Designing a minibinder against an NTF2 family protein

The target was a nuclear transport factor 2 (NTF2) family protein from the bacterium Chelativorans xinjiangense, and the binder was an 88-residue helical minibinder. All structures and outcomes below were computed, and none was confirmed by experiment.

Target sequence: MSELGLEQLEQWLAGYKHSWEKQDVDAFVSLYTDDAVYVDRPFSEPVQARDFHRFWTELATRQAQNHIEFEVLGVNGPVGIAHFRANYYRTTTGEHRTGDGIFVLSFDESGRCRVFREWQHWYPVDGKPAR

Starting binder sequence: MEELLELILELYNRIKEVKDSEDGDEFEEEMEYILQKLEYIYYLLIAAKENGINLSDRIKEFAEDRYEQAKEEAEELFEEMEEEEEEE

In silico complex, binder last:
Amino acid sequence: MSELGLEQLEQWLAGYKHSWEKQDVDAFVSLYTDDAVYVDRPFSEPVQARDFHRFWTELATRQAQNHIEFEVLGVNGPVGIAHFRANYYRTTTGEHRTGDGIFVLSFDESGRCRVFREWQHWYPVDGKPAR
Amino acid sequence: MEELLELILELYNRIKEVKDSEDGDEFEEEMEYILQKLEYIYYLLIAAKENGINLSDRIKEFAEDRYEQAKEEAEELFEEMEEEEEEE
């Protein structure tokens, strides 16, 4: 699909919400193309699609009680931008964390995400910024 | 949009210079927090521009609000740093 519609982006984001909140790794991987890349911080090393299942499986061990909400900020052609606000508990320390950031998403003609980039800003719920 | 991008970069660079100096050690985490906020709104604006999403008043408003927050936080932090230097 060479043009992303608002409803299609919202459906994709609902899929992301489902996969992350339920920690359904197979559902998460299904959102992306076979050649997709995932960049979870600016300038970080991309995670390649062949590693997504391992990456998200490992992530799920460190997070519990996940929740995320989205606001679409814009769409044009195959690209969508959304603001997210999220929270989870870090399983290793019990720390409740709150996140705020953006997704910049590029899609292929099938409606699966080919390039996922996020800028994110997290802090502990009980006070001081974690980062 | 170009004006806001320049303002974000100027503030980012100023904070980065202080953070990398000897004066920055005590407040490193606070400055890093502000730098991350500036990085993410800068990327948002670049992504919107490069992808033709510049008609969204929401993106501009979103970035402006967060820039003003970062600016106020940095000013308060720099004032606190100056007071501690004078007391030492």
């Amino acid at each position: 699909m060479s043009e992303l519609g608002l409803e299609q982006l919202e459906q994709w984001l609902a899929g992301y919400k489902h996969s992350w909140e339920k920690q359904d790794v197979d559902a998460f991987v299904s959102l992306y193309t076979d050649d997709a890349v995932y960049v979870d911080r600016p300038f970080s090393e991309p995670v390649q699609a062949r590693d997504f299942h391992r990456f998200w499986t490992e992530l799920a061990t460190r997070q519990a009680q996940n929740h995320i909400e989205f606001e679409v900020l814009g769409v044009n052609g195959p690209v969508g931008i959304a603001h997210f606000r999220a929270n989870y508990y870090r399983t290793t320390t019990g720390e409740h964390r709150t996140g705020d950031g953006i997704f910049v998403l590029s899609f292929d003609e099938s409606g699966r995400c080919r390039v996922f980039r996020e800028w994110q800003h997290w802090y502990p719920v009980d006070g001081k910024p974690a980062r | 949009m170009e004006e806001l991008l320049e303002l974000i970069l100027e503030l980012y660079n100023r904070i980065k210079e202080v953070k990398d100096s000897e004066d920055g050690d005590e407040f490193e985490e606070e400055m890093e927090y502000i730098l991350q906020k500036l990085e993410y709104i800068y990327y948002l604006l670049i992504a919107a521009k490069e992808n033709g999403i510049n008609l969204s008043d929401r993106i501009k408003e979103f970035a402006e609000d967060r820039y003003e927050q970062a600016k106020e936080e940095a000013e308060e932090l720099f004032e606190e740093m100056e007071e501690e230097e004078e007391e030492e």

The site on the target was a patch of neighboring strands edged by loops near the chain's end. Its strands offered greasy and aromatic residues (L73, V79, I81, I102, V104, W119, W122) with charged ones among them: acidic E71 and D100, basic R85. The loops added P42, V125 and P129, plus two positive charges, K128 and R131.

The starting binder covered this patch mainly with helices 2 and 3. On helix 2, Y40 hydrogen-bonded to target D100 and lay against G101, I102 and W119, while Y43, L44 and A47 covered W119, L73, I102 and V104. I53, in the loop after helix 2, sat among G74, V75, N76 and I81. On helix 3, R58 formed a salt bridge with E71 and R66 formed one with D100. Each variant below was compared with the template, meaning the best design up to that point.

1. The first variant carried L44→Q on helix 2 and G52→A in the following loop. Here is what the pair did to this binder: it was predicted to lower affinity by a wide margin, so the template stayed as it was. In the template, L44 rested on target L73 and I102, and G52 only grazed N76. The model gave no trustworthy arrangement for the variant, so its new contacts could not be read. A plausible reason is that glutamine's polar side chain suited the greasy L73 and I102 less well than leucine, though G52→A could have contributed.

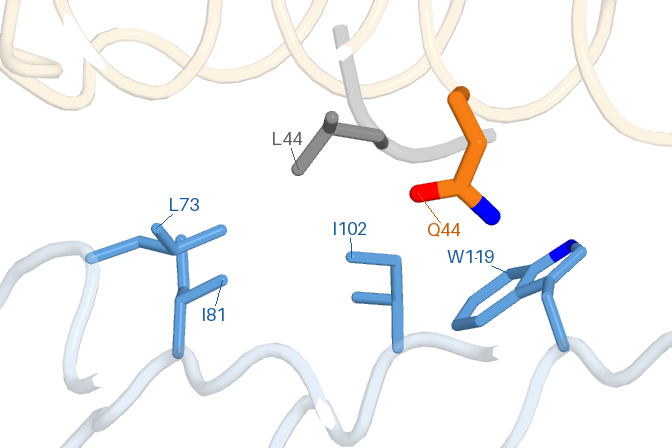
Close-up of L44→Q, with the old side chain in gray, the new one in orange and target residues L73, I81, I102 and W119 in blue. Throughout, dashed lines are the polar contacts of just the one model drawn; a bond that most other predictions lack is treated as absent in the text.

2. The next variant combined Q36→N, K37→R and N51→Y on helix 2 with R66→E on helix 3. The binder was modified through these four substitutions, and its predicted affinity for the target fell; the template was kept. Q36 and K37 had only skimmed target H121. N51 had made a backbone hydrogen bond to N76 and touched V79, and R66 had paired with D100 despite lying near the like-charged R85. No reliable pose came back, so the blame could not be divided. Reversing the charge at position 66 probably cost the pairing with D100.

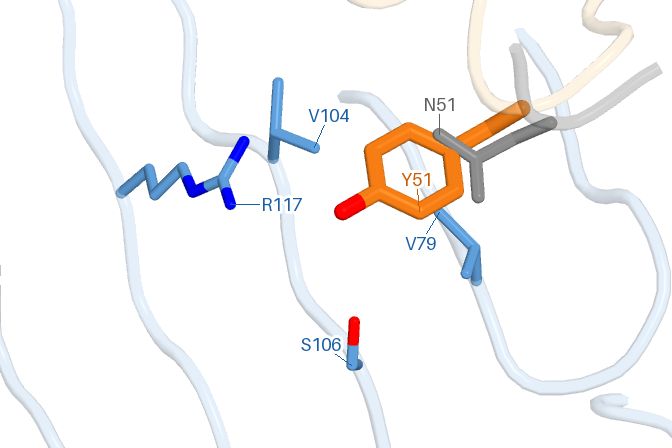
Close-up of N51→Y with target residues V79, V104, S106 and R117.

3. Four substitutions came together here: D25→E in a loop, E32→F and Y40→V on helix 2, and E88→Q at the chain's end. For this variant, the predicted strength of binding grew by a wide margin, and it became the new template. Only position 40 had steady target contacts. Y40 had hydrogen-bonded to D100 and covered G101, I102 and W119; V40 gave up the hydrogen bond, kept I102 and W119, and added Q120. The smaller, greasy valine may have suited the neighboring I102 and W119, but the contacts did not show which of the four substitutions brought the gain.

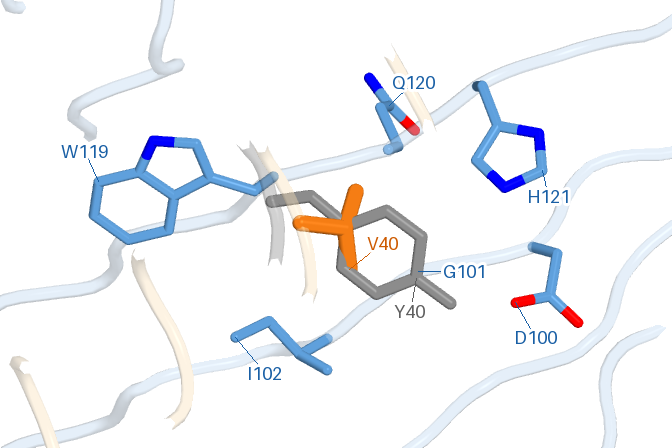
Close-up of Y40→V with target residues D100, G101, I102, W119, Q120 and H121.

4. A single substitution followed, Q36→A on helix 2. Here is what it did to this binder: it was predicted to leave affinity about the same, and the template was not replaced. Q36 had lain against target H121, and the much smaller A36 still did. Nearby, K37 lost its contact with H121 and V40 exchanged Q120 for G101, while F62 gained L73. The glutamine's polar end was apparently not essential here.

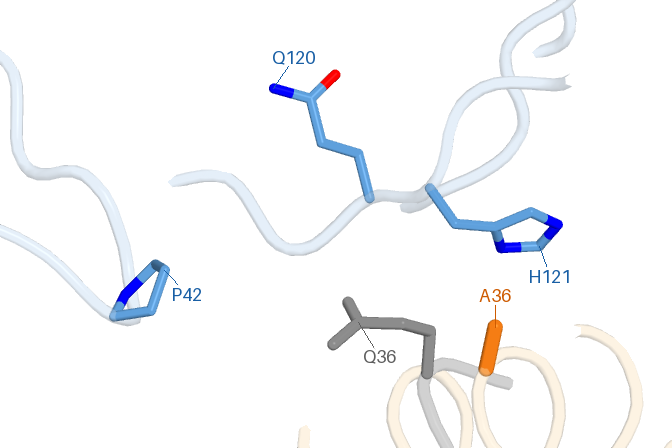
Close-up of Q36→A with target residues P42, Q120 and H121.

5. Two neighbors near the start of helix 2 changed together, E28→D and E29→D. The binder was modified through this pair, and its predicted affinity for the target rose, making it the new template. E28 had no steady partner, and E29 had only brushed V125, P129 and R131. As aspartates, both formed salt bridges with target K128. F32 also gained K128, Y33 gained W122 and V40 gained G101. The new pairing of opposite charges was the likeliest source of the gain, though the two substitutions were not separated.

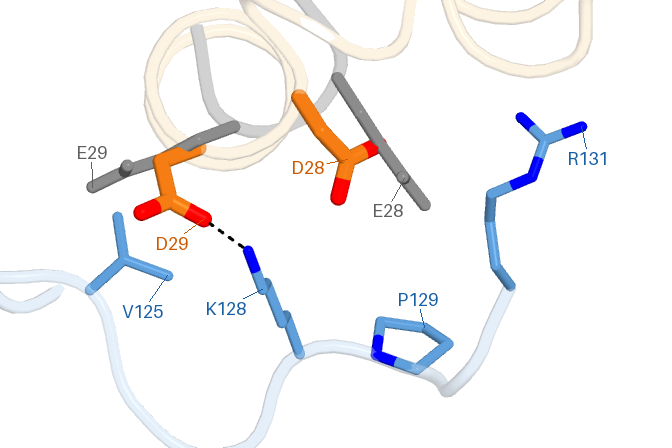
Close-up of E28→D and E29→D with target residues V125, K128, P129 and R131.

6. This variant joined F32→Y and Y43→K on helix 2 to R58→I and F62→Y on helix 3. For this combination, the predicted strength of binding shrank greatly, and the template stayed. F32 had covered V125, K128 and P129, Y43 had covered W119, and F62 had covered H83. R58 had held target E71 through a salt bridge. The variant's pose was too uncertain to read. Isoleucine carries no charge to pair with E71, which may have been part of the cost, but four substitutions were in play.

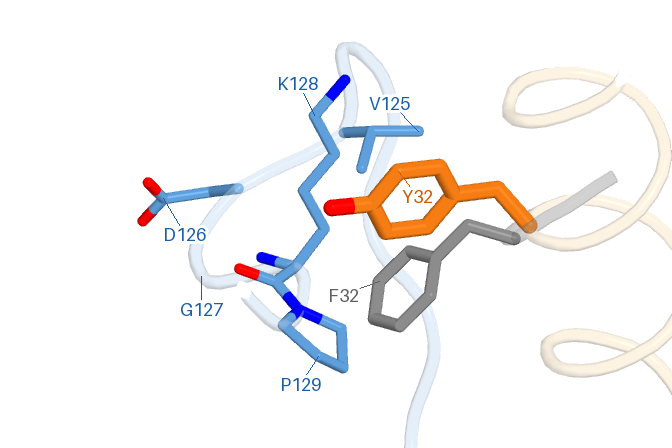
Close-up of F32→Y, laid onto the earlier design's pose, with target residues V125, D126, G127, K128 and P129.

7. The substitutions here were D20→R on helix 1, K37→S on helix 2, I53→V in the loop and I59→L on helix 3. Here is what they did to this binder: together they were predicted to lower affinity, and the template was retained. V53 kept all of I53's contacts (G74, V75, N76, I81), and L59 still rested on L73. S37, however, only grazed H121, where K37 had lain firmly. D28 lost its salt bridge with K128, and Y33 lost W122. The missing charge pair may have contributed, even though S56 gained a hydrogen bond to the backbone of L73.

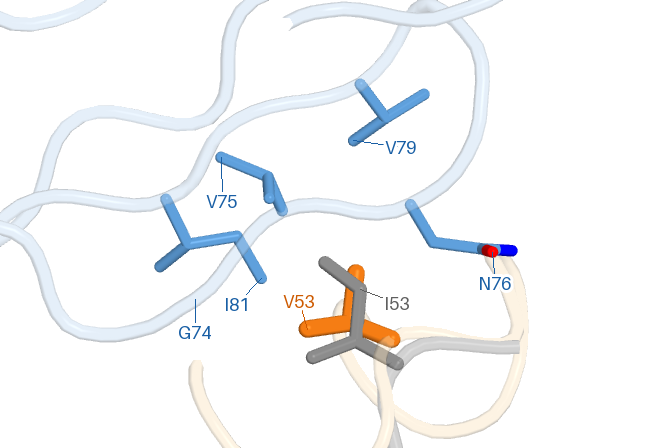
Close-up of I53→V with target residues G74, V75, N76, V79 and I81.

8. V40→E on helix 2 was tried with F62→L on helix 3. The binder was modified through these two substitutions, and its modelled affinity for the target fell sharply; the template did not change. V40 had touched G101, I102, W119 and Q120. E40 kept only W119 and lay close to target D100, while L62 lost F62's contact with H83. The whole pose shifted, and Y33 came away from H121 and W122. Repulsion between the two acids, E40 and D100, was a likely reason.

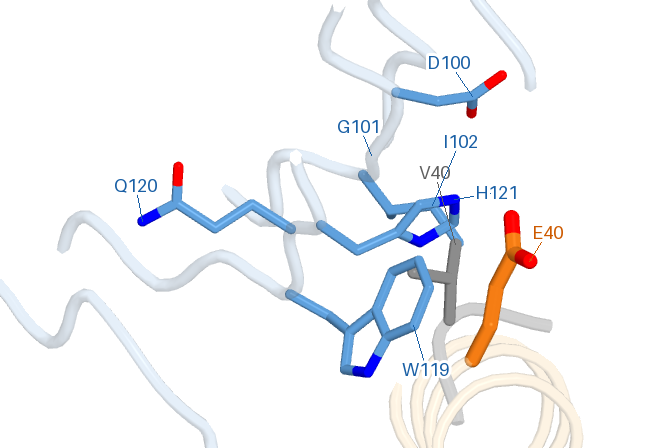
Close-up of V40→E with target residues D100, G101, I102, W119, Q120 and H121.

9. F62→L returned, this time with K19→Y on helix 1. For this variant, the predicted strength of binding grew, and it became the template. K19 had merely brushed target R131; Y19 formed a hydrogen bond to it, but through the backbone, not the tyrosine ring. S21 did the same. D28 moved its salt bridge from K128 to R131, and L62 still lay against H83. The fuller engagement of R131, including its pairing with an acid, may explain the gain. The result also suggested that F62→L was not what had sunk the previous variant.

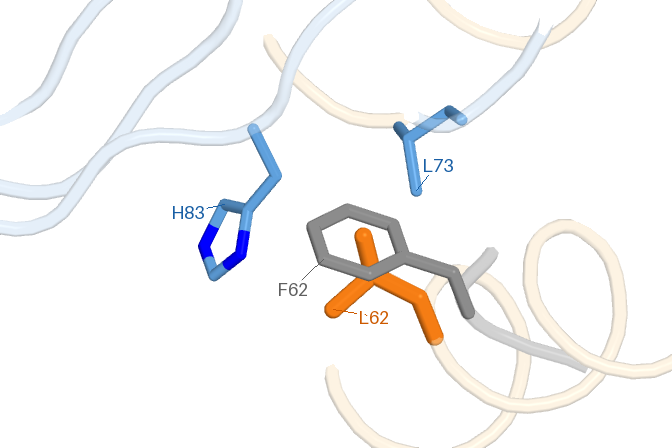
Close-up of F62→L with target residues L73 and H83.

10. Two helix 2 tyrosines changed together, Y33→S and Y43→F. Here is what they did to this binder: they were predicted to keep affinity about the same, so the template stayed. Y33 had hydrogen-bonded to H121 and covered H121, W122, Y123 and V125; S33 only grazed V125. F43 kept W119 but lost R41. Meanwhile, Q36 gained a hydrogen bond to the backbone of D126, and F32 gained G127. These new contacts may have offset the loss of the large aromatic side chain at position 33.

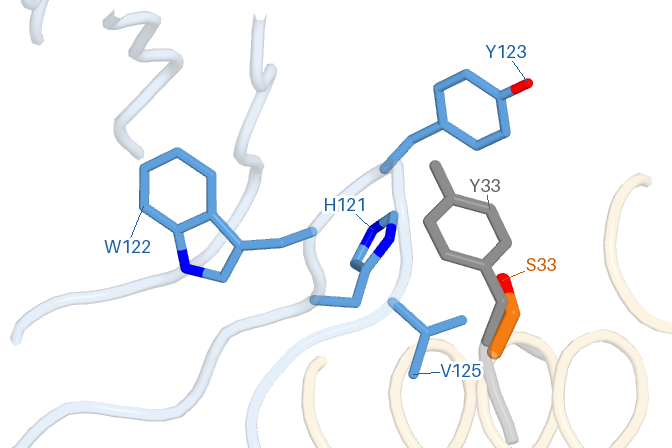
Close-up of Y33→S with target residues H121, W122, Y123 and V125.

11. A47→N, on helix 2, was tested alone. The binder was modified through this one substitution, and its predicted affinity for the target rose; the variant became the template. A47 had touched only V104, while N47 reached both V104 and W119. I53 gained N76 and V79, although V40 and L44 lost I102 and R58 kept only its salt bridge with E71. Asparagine's larger side chain probably helped by covering more of the target's surface.

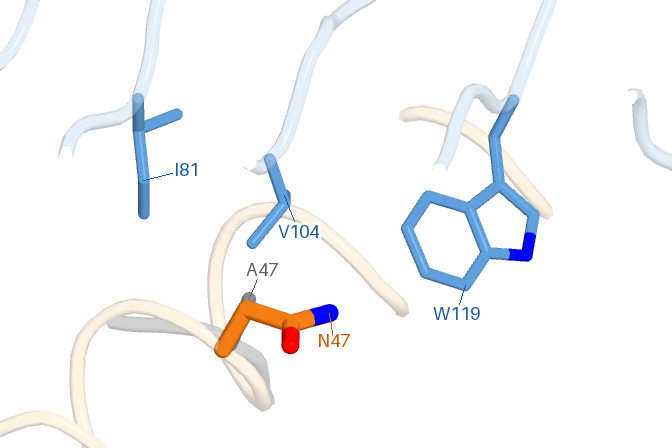
Close-up of A47→N with target residues I81, V104 and W119.

12. This variant paired Y19→R on helix 1 with R58→Y on helix 3. For it, the predicted strength of binding shrank greatly, and the template was kept. R19 lost the backbone hydrogen bond to R131 and came close to K128, another positive charge. Y58 lost the salt bridge with E71 and found no steady partner. The pose shifted, and Y33 left H121. Like charges at position 19 and a lost charge pair at 58 could both have contributed.

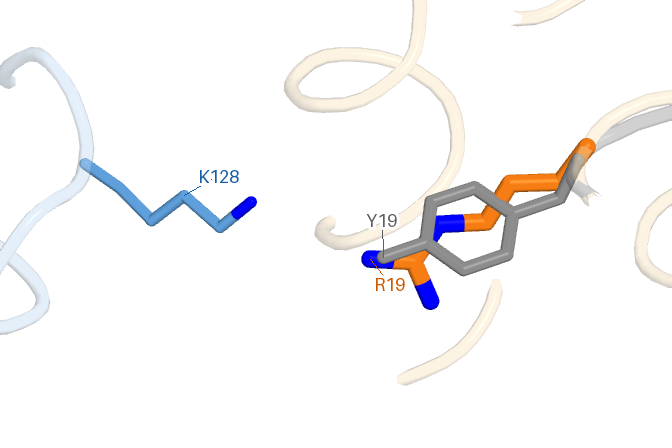
Close-up of Y19→R, with the old binder laid onto the new pose and target residue K128.

13. Q36→S on helix 2 was joined by R66→E on helix 3. Here is what the two did to this binder: they were predicted to lower affinity by a wide margin, and the template remained. S36 kept H121 but lost P42. E66 had no steady contact where R66 had paired with D100. Y33, V40 and I53 each lost a contact as well. Since the even smaller alanine had been tolerated at position 36 in an earlier template, the lost charge pair at 66 was the stronger suspect.

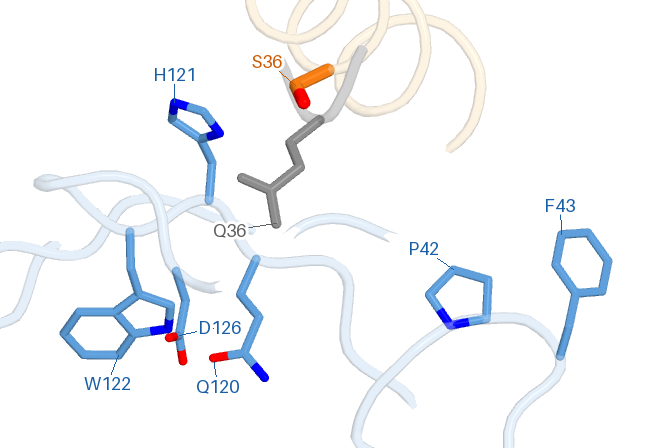
Close-up of Q36→S with target residues P42, F43, Q120, H121, W122 and D126.

14. V40→I, on helix 2, was a single substitution that added just one carbon. The binder was modified through it, and its predicted affinity for the target fell steeply; the template was not replaced. I40 touched the same four residues as V40: G101, W119, Q120 and H121. Elsewhere, D29 lost V125, and Y33 lost W122 and Y123. These modest losses did not explain so large a drop.

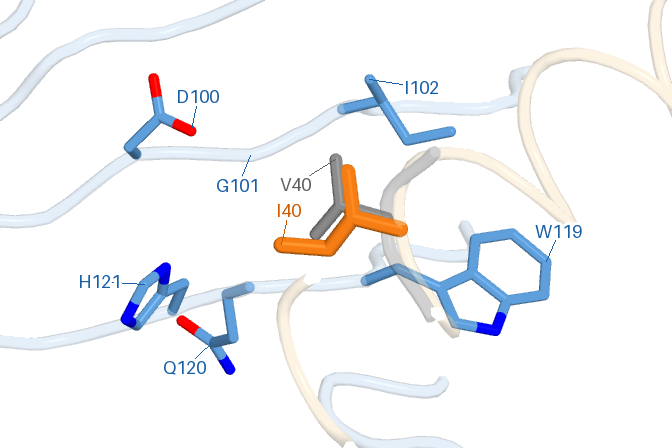
Close-up of V40→I with target residues D100, G101, I102, W119, Q120 and H121.

15. Y33→S appeared again, now with R66→Y on helix 3. For this variant, the predicted strength of binding shrank, and the template stayed. S33 again gave up the hydrogen bond to H121 and most of the surrounding contacts, and Q36 again bonded to the backbone of D126. Y66 only grazed D100. Because Y33→S had earlier come without a predicted cost, the loss of arginine's charge at 66 was a reasonable suspect, though the template had changed since then.

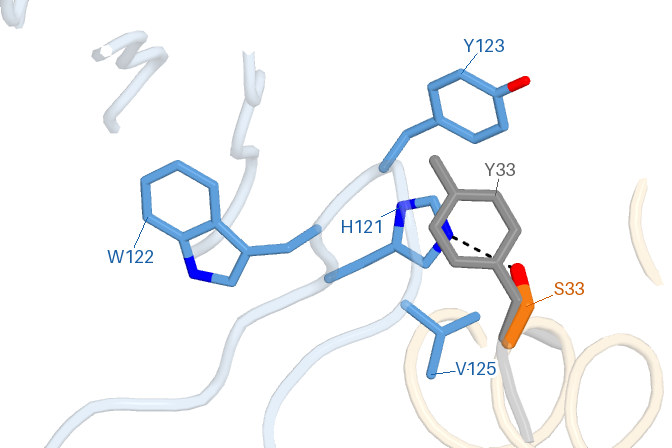
Close-up of Y33→S with target residues H121, W122, Y123 and V125.

16. D20→R on helix 1 and S21→K in the adjoining loop were made together. Here is what they did to this binder: they were predicted to leave affinity about the same, and the template was kept. D20 had only brushed R131, and S21 had made a backbone hydrogen bond to it; neither replacement held a steady contact. E22 and G24 formed backbone hydrogen bonds to R131 instead, and Y19 bonded to the backbone of P129. These replacements may have made up for the loss.

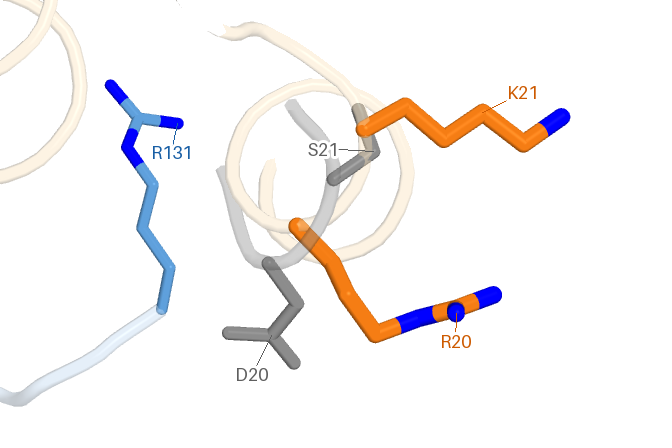
Close-up of D20→R and S21→K with target residue R131.

17. K37→R, on helix 2, stood alone. The binder was modified through it, and its predicted affinity for the target held about steady, so the template did not change. R37 lay against H121 just as K37 had. L44 gained I102, and I53 lost V79. Both side chains are long and positively charged, which fits the small effect.

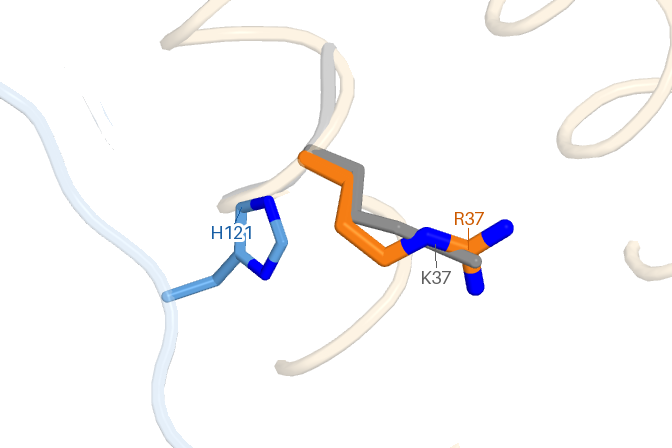
Close-up of K37→R with target residue H121.

The best design overall was therefore the variant that had introduced N47, with its predicted affinity far above that of the starting binder.

Final binder sequence: MEELLELILELYNRIKEVYDSEDGEEFDDEMFYILQKLEVIYYLLINAKENGINLSDRIKELAEDRYEQAKEEAEELFEEMEEEEEEQ

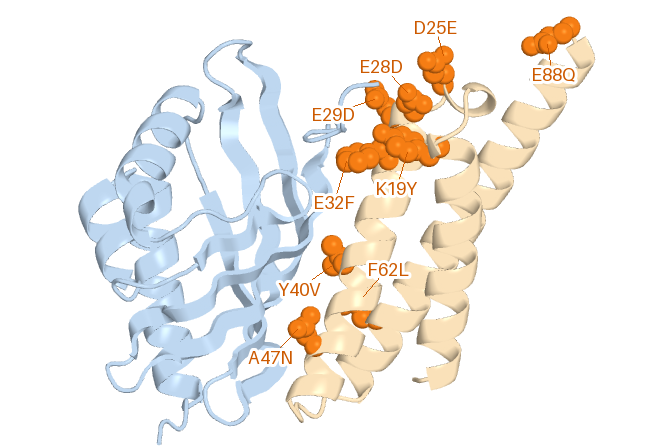
The whole final complex, with the target in pale blue, the binder in pale orange and the side chains that differ from the start as orange spheres.

What this target wanted from a binder, as far as the predictions went, was a greasy center held in place by matched charges. At the center, they favored valine at binder position 40, facing G101 and W119: isoleucine alone was costly, and glutamate, tried with a second substitution, brought an acid close to D100. They favored leucine at 44 against L73, a greasy residue at 53, and asparagine at 47, whose benefit was seen in isolation.

Around that center, the predictions favored arginine at 58 to pair with E71 and at 66 to pair with D100. Every variant that replaced either one fared worse, though always with other substitutions present. Near the target's K128 and R131, they favored aspartates at 28 and 29. Arginine at 19 was best avoided, with the caveat that it was tried only alongside the loss of R58. Positions 36 and 37 looked more forgiving, since alanine at 36 and arginine at 37 each changed little when tested alone. Y33 made many contacts, yet serine there once came at no predicted cost, so a long list of contacts did not by itself mark a position as essential.